Side-chain swaps in a minibinder against a thioredoxin-like protein

An arginine on a target helix marks this site, offering both a positive charge and a long stem to pack against. Lysines, a valine and loops with nonpolar side chains lie nearby. The target is a thioredoxin-like fold domain-containing protein from a Clostridia bacterium, and the binder is a helical protein of 70 residues. All structures and binding effects here are computed estimates that await experimental confirmation.

Target sequence: MTKKVLIEMFTLDSAGCAPCTYAKEAVENARDEIDGEIEIVEHKIKDKAAVKLMRERGVSKIPTICINGDIVYESIIPPEDELIAEIKKRLEA

Starting binder: NRKSREIEAEVKRIMAKAYKEAEGIDNKEELEKLFDRGLDTILDVIGDNVEAMILLLKFIRRFQKLFDKL

This is the structural model for those sequences.
């Protein structure tokens, strides 16, 4: 039985967006603490495809963290333990 | 610096032109084409300019509101 979790971040280029950097670190740290198949994708708004996906998903804030296509955190850097719990919930579903 | 401010000014001109053109559009397909052209034009000049990327986010948000009205 294999469950996968896809984490998608919508960011400005991280060099110019400190909150984006913190969000990326939070997601990477959470992944490192969890046994499971977790894929992390960063959608930078400099990429046209990322912008179109933002419209399709209704993403309007940066940084935004989506888990399995759901917007979970908008312009918020979650505490690591809360992020871990959200990821584990989806791995177990 | 001077080059950075020139890029910002160019992005603002592109945005203003797109906003004016959007005033005459009342269907989603035409609005999508305008958005796509404006986005391409901004991306051509934006480089790694941080302030221009913030302007790009404003452009995206403005068009989202326009799409929501249709």
């Amino acid at each position: 039985m294999t469950k996968k979790v896809l984490i998608e971040m919508f960011t400005l280029d991280s060099a110019g967006c400190a909150p984006c950097t913190y969000a990326k670190e939070a997601v990477e740290n959470a992944r490192d603490e969890i046994d499971g198949e977790i894929e992390i994708v960063e959608h930078k708004i400099k990429d046209k495809a990322a912008v179109k996906l933002m419209r399709e998903r209704g993403v309007s804030k940066i940084p935004t963290i989506c888990i399995n296509g759901d917007i979970v955190y908008e312009s918020i850097i979650p505490p690591e333990d809360e992020l871990i719990a959200e990821i584990k919930k989806r791995l177990e579903a | 610096n001077r080059k950075s401010r020139e890029i910002e000014a160019e992005v603002k001109r592109i945005m203003a032109k797109a906003y004016k053109e959007a005033e005459g559009i009342d269907n989603k397909e035409e609005l999508e084409k305008l958005f796509d052209r404006g986005l391409d034009t901004i991306l051509d000049v934006i480089g790694d300019n941080v302030e221009a990327m913030i302007l790009l986010l404003k452009f995206i948000r403005r068009f989202q509101k326009l799409f929501d009205k249709l």

Residues are the binder's unless marked as the target's. Initially, acidic side chains on binder helix 2 pair with target Lys48, Lys52 and Arg55, while helix 3 supplies nonpolar contacts. Each variant is made from, and compared with, the best design so far, called the template.

What is the expected effect of Glu32 to Arg, Val50 to Ile and Phe67 to Tyr?

Result: Expected to diminish binding. Glu32 forms a salt bridge with target Arg55, whereas Arg32 brings a like charge and only grazes it. Tyr67 loses the packing of Phe67 against that arginine, and position 50 stays marginal. Weaker engagement of the arginine may explain the decline.

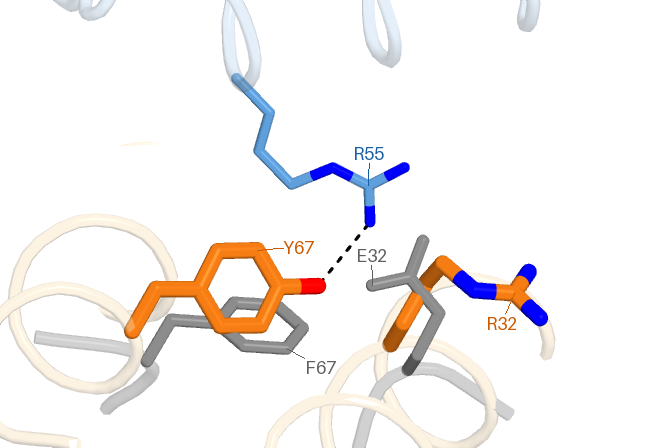
Glu32 to Arg and Phe67 to Tyr near target Arg55, with old side chains gray, new ones orange and target residues blue. These views use one predicted model apiece and draw its polar contacts as dashes; a bond that most other predictions lack is treated as absent in the text.

What happens to binding with Asp44 to Ala, Met53 to Gln and Gln64 to Ile?

Result: It is predicted to improve. Gln53 gives up methionine's packing on target Leu12 but hydrogen-bonds to the backbone of target Asp13. Ile64 rests against target Arg55 and Gly58, where glutamine had little contact. Position 44 has no lasting contact either way. The swaps share the credit, and all enter the template.

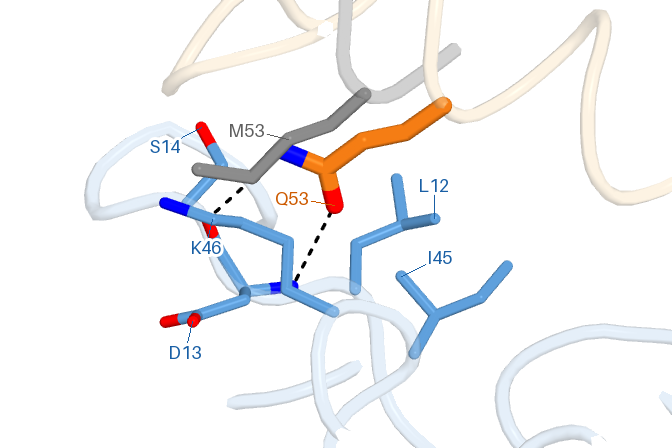
Met53 to Gln with target Leu12, Asp13, Ile45 and Lys46.

What is the modelled effect of Asp40 to Tyr, Gln53 to Met and Leu56 to Val?

Result: Neutral. Tyr40 drops the salt bridge to target Lys48, Met53 trades the backbone hydrogen bond for packing on target Leu12, and Val56 meets target Val51 instead of Ile45. New packing may offset the lost polar contacts. The template stays.

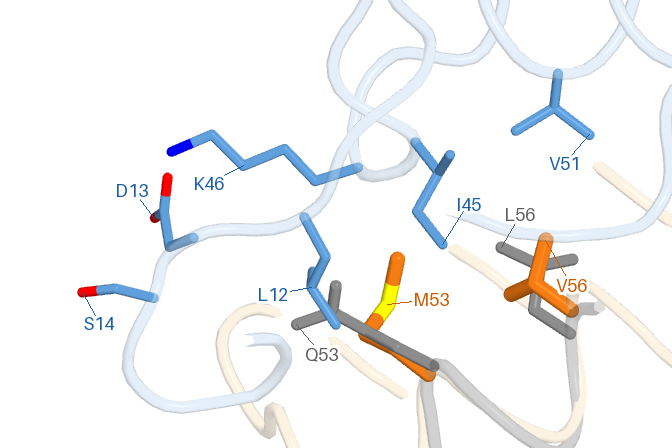
Gln53 to Met and Leu56 to Val with target Leu12, Asp13, Ile45 and Val51.

Is predicted binding increased, decreased or unchanged by Glu32 to Gln, Asp36 to Met and Leu39 to Gln?

Result: Decreased, sharply. In the template, the two acids pair with target Lys48, Lys52 and Arg55, and Leu39 lies against target Lys48 and Val51. The variant cannot be placed reliably, so its contacts are unknown. Removing both charges together may be too costly against so basic a helix.

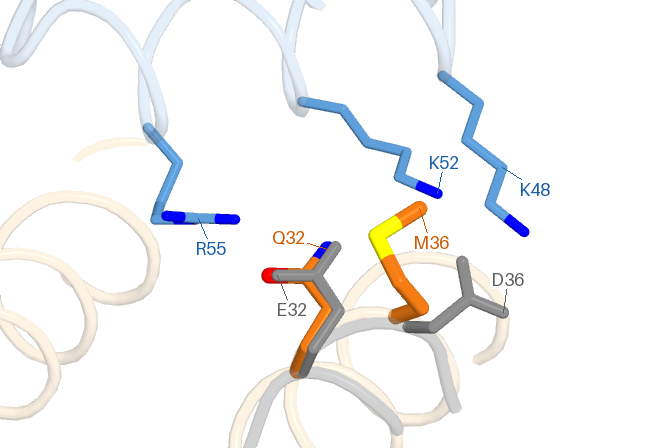
Glu32 to Gln and Asp36 to Met, laid onto the template's pose, with target Lys48, Lys52 and Arg55.

Would Glu32 to Pro, Asp48 to Leu and Ile64 to Ala damage the modelled interface?

Result: Yes, binding likely suffers. Pro32 loses glutamate's salt bridges, and proline can also strain a helix. Leu48, in a loop, exchanges a salt bridge with target Lys46 for packing on target Asp13. Ala64 no longer reaches target Arg55 or Gly58. Any of these could contribute.

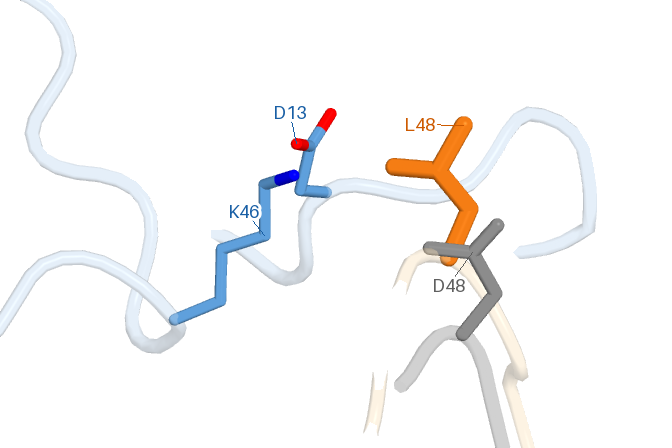
Asp48 to Leu with target Asp13 and Lys46.

Is Lys3 to Glu a predicted gain, a loss or neutral?

Result: Neutral. This helix 1 position makes no lasting target contact with either charge, which probably explains the indifference. Lys3 stays.

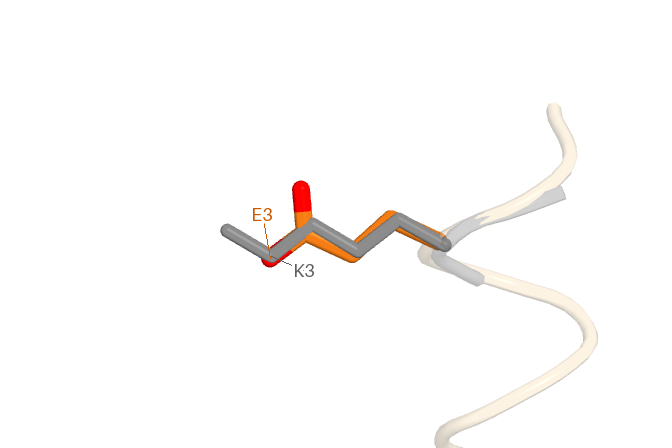
Lys3 to Glu, with no target residue close enough to draw.

What should we expect from Ile46 to Met?

Result: Expected to enhance binding. Both side chains pack against target Lys46 from the end of helix 2, and the Gly47 backbone hydrogen bond to that lysine disappears. The contacts do not explain the gain, though flexible methionine may fit the lysine's stem better. Met46 joins the template.

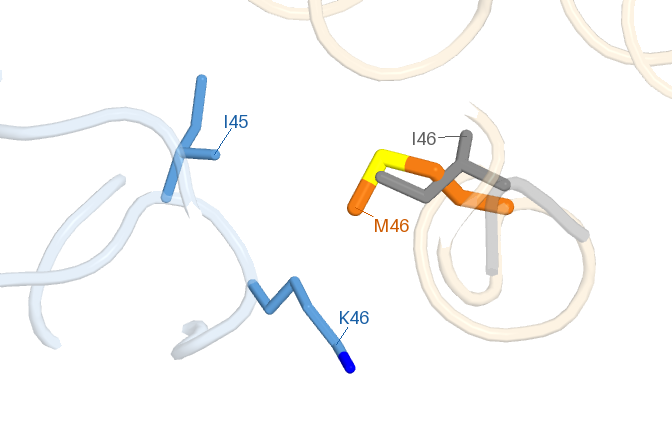
Ile46 to Met with target Ile45 and Lys46.

What happens if we go with Val50 to Leu?

Result: Predicted binding is roughly unchanged. Val50 has no stable contact here, and leucine merely brushes target Leu12 and Gly16, apparently too lightly to matter. Valine stays.

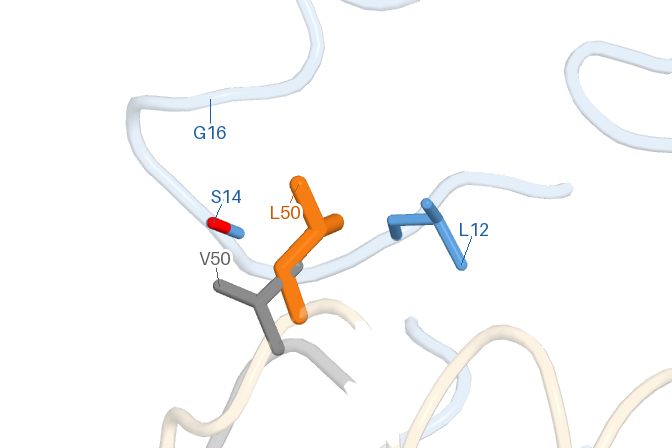
Val50 to Leu with target Leu12, Ser14 and Gly16.

What is the computed effect of Leu39 to Ala, Glu51 to Gly and Arg61 to Lys?

Result: Positive. Ala39 largely withdraws from target Lys48 and Val51, and position 51 stays off the interface. Lys61 keeps arginine's packing on target Ser60 but not its hydrogen bond to the backbone there. Meanwhile Phe35 gains contact with target Val51, and Leu57 and Ile64 with target Ser60. The helices may settle more snugly, although no single swap can be credited. All three are carried forward.

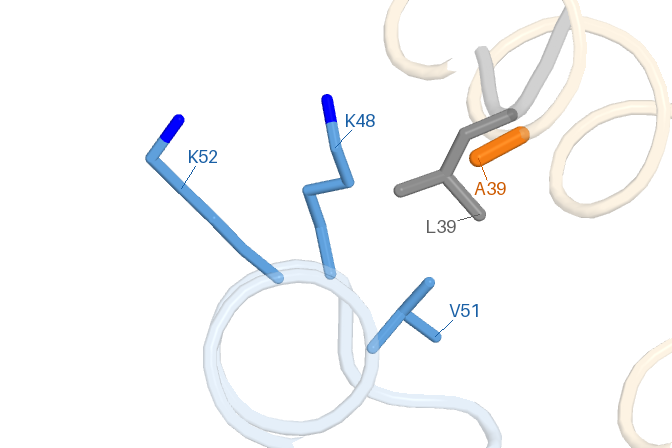
Leu39 to Ala with target Lys48, Val51 and Lys52.

On this template, does Val50 to Leu leave predicted binding increased, decreased or unchanged?

Result: Unchanged. Val50 now packs against target Gly16, while leucine only skims target Gly16 and Leu12. Gln53 also loses some contact with that loop, evidently at little cost. Valine is kept.

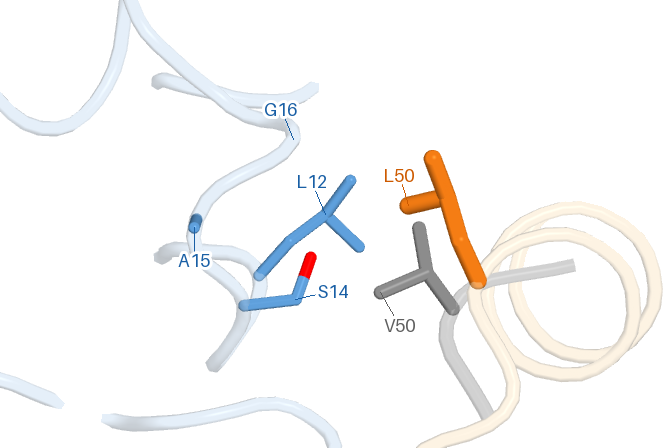
Val50 to Leu with target Leu12, Ser14, Ala15 and Gly16.

Would Glu32 to Leu damage the modelled interface?

Result: No, binding likely holds. Leucine gives up the salt bridges to target Lys52 and Arg55, but also removes a negative charge near target Glu56. These effects may cancel, suggesting that losing this acid alone does not account for the earlier declines. The template keeps Glu32.

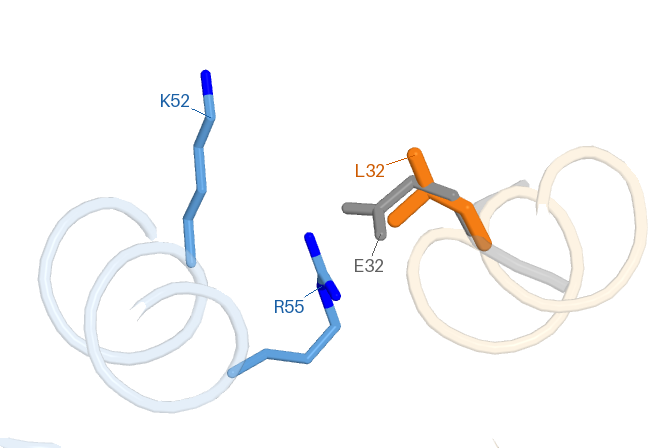
Glu32 to Leu with target Lys52 and Arg55.

Is the variant with Phe35 to Tyr, Gln53 to Trp and Phe67 to Glu a predicted gain, a loss or neutral?

Result: Loss. Tyr35 retains the ring's packing and adds a hydrogen bond to the backbone of target Val51. Glu67 replaces packing on target Arg55 with a salt bridge. Bulky Trp53 touches only target Leu12, abandoning glutamine's contacts with target Asp13 and Ile45. The new polar bonds apparently fail to compensate.

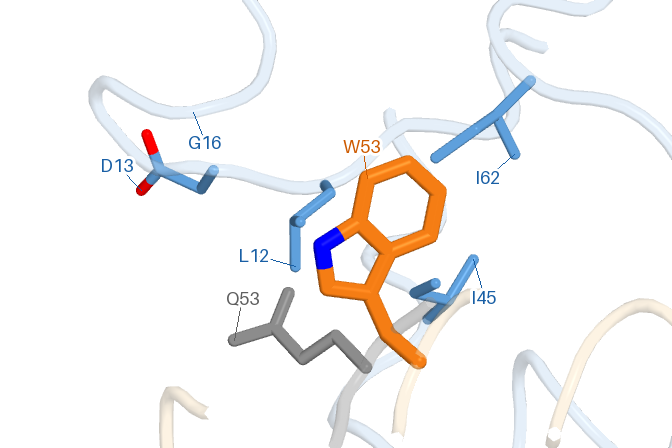
Gln53 to Trp with target Leu12, Asp13 and Ile45.

What is the expected effect of Phe35 to Asp, Asp36 to Tyr and Phe67 to Gln?

Result: Expected to diminish binding greatly. Asp35 forms a salt bridge with target Arg55 but leaves target Val51. Tyr36 packs against target Lys52 and Arg55 in place of a salt bridge to the lysine, and Gln67 loses contact. Ile64 and Glu32 also loosen their hold on the arginine. Stripping away its nonpolar neighbours is a plausible cause.

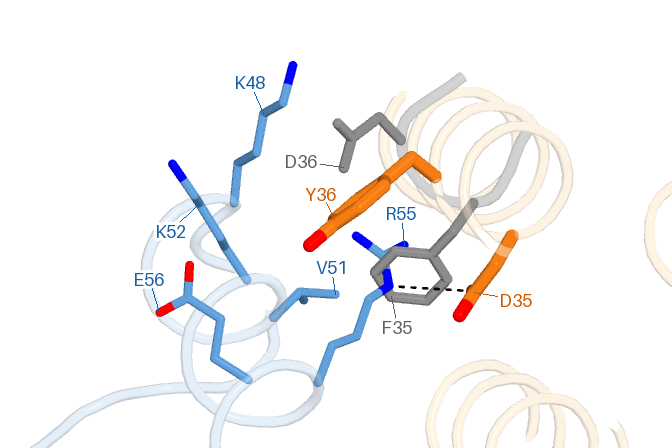
Phe35 to Asp and Asp36 to Tyr with target Val51, Lys52 and Arg55.

What happens with Phe35 to Trp, Ala39 to Leu and Met46 to Trp?

Result: Predicted binding gets weaker. Trp35 keeps the same partners as phenylalanine, Leu39 regains target Lys48 and Val51, and Trp46 reaches target Ile45 as well as Lys46. However, Leu43 loses target Lys46. The contacts give no clear explanation, though the added bulk may crowd helix 2.

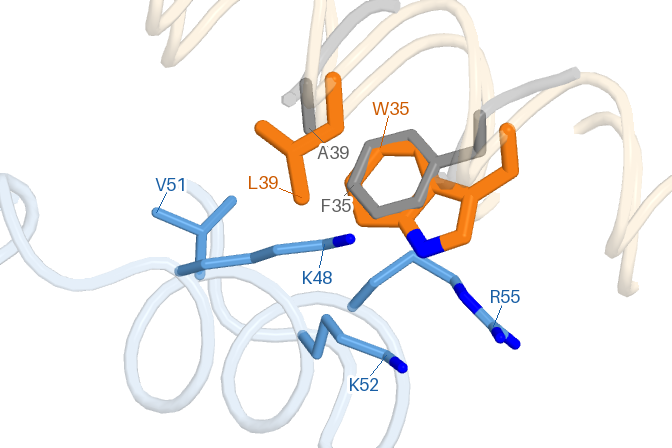
Phe35 to Trp and Ala39 to Leu with target Lys48, Val51 and Arg55.

What is the modelled effect of Ala39 to Ser, Ile60 to Thr and Phe67 to Leu?

Result: Negative, strongly so. Ile60 packs against target Ile45, Val51 and Met54, whereas smaller, polar threonine makes only glancing contacts. Ser39 remains peripheral, and Leu67 still meets target Arg55. The uncovered hydrophobic patch is the likeliest cause, though that swap is not tested alone.

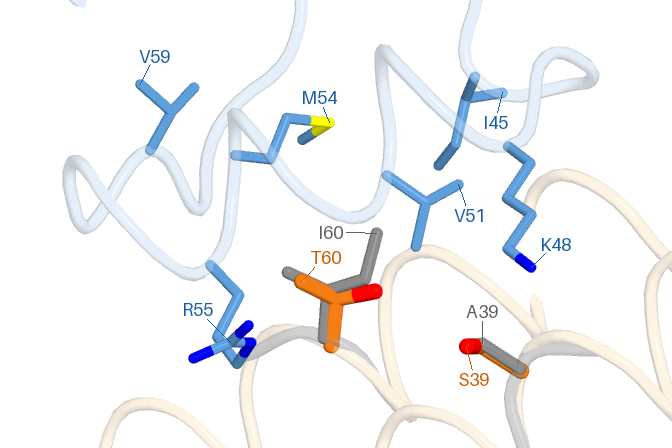
Ile60 to Thr and Ala39 to Ser with target Ile45, Val51 and Met54.

Is predicted binding increased, decreased or unchanged by Ala39 to Met, Leu43 to Ala and Lys61 to Tyr?

Result: Decreased, by a wide margin. Met39 reaches target Lys48, and Tyr61 adds hydrogen bonds to the backbone of target Ser60 and Ile62. But Ala43 loses leucine's packing on target Lys46 and Lys48, and Phe35 slips off target Arg55. The lost packing may outweigh the additions.

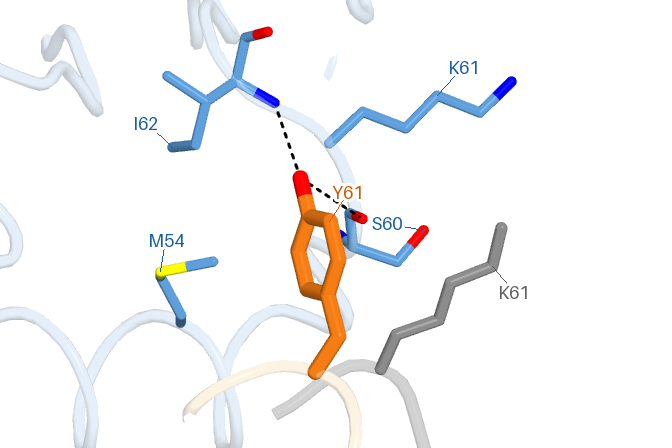
Lys61 to Tyr with target Ser60, Lys61 and Ile62.

The best design overall carries Leu39 to Ala, Asp44 to Ala, Ile46 to Met, Glu51 to Gly, Met53 to Gln, Arg61 to Lys and Gln64 to Ile. It is predicted to bind far better than the starting binder, with a confidently modelled interface.

Final binder: NRKSREIEAEVKRIMAKAYKEAEGIDNKEELEKLFDRGADTILAVMGDNVGAQILLLKFIKRFIKLFDKL

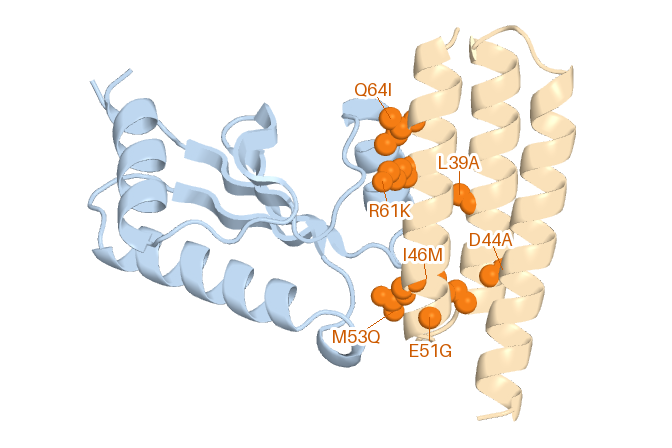
The final complex, with the target pale blue, the binder pale orange and changed side chains as orange spheres.

The predictions favor a nonpolar core with acids alongside, although most evidence comes from combined swaps. Ile60 covers target Ile45, Val51 and Met54, supported by Leu56 and Leu57. Phe35, Ile64 and Phe67 surround target Arg55, while Leu43 and Met46 lie against lysine stems, methionine outperforming isoleucine at 46. Asp36, Asp40 and Asp48 complement target Lys52, Lys48 and Lys46 respectively. Gln53 suits the loop around target Asp13, though methionine may also serve, and small alanine suffices at 39. Positions 3, 32 and 50 tolerate the single swaps tried.

The models argue against shrinking Leu43 or Ile60, making the neighbours of target Arg55 polar, removing the acids at 32 and 36 together, or loading helix 2 with bulky side chains. Extra hydrogen bonds and salt bridges do not appear to repay lost core packing.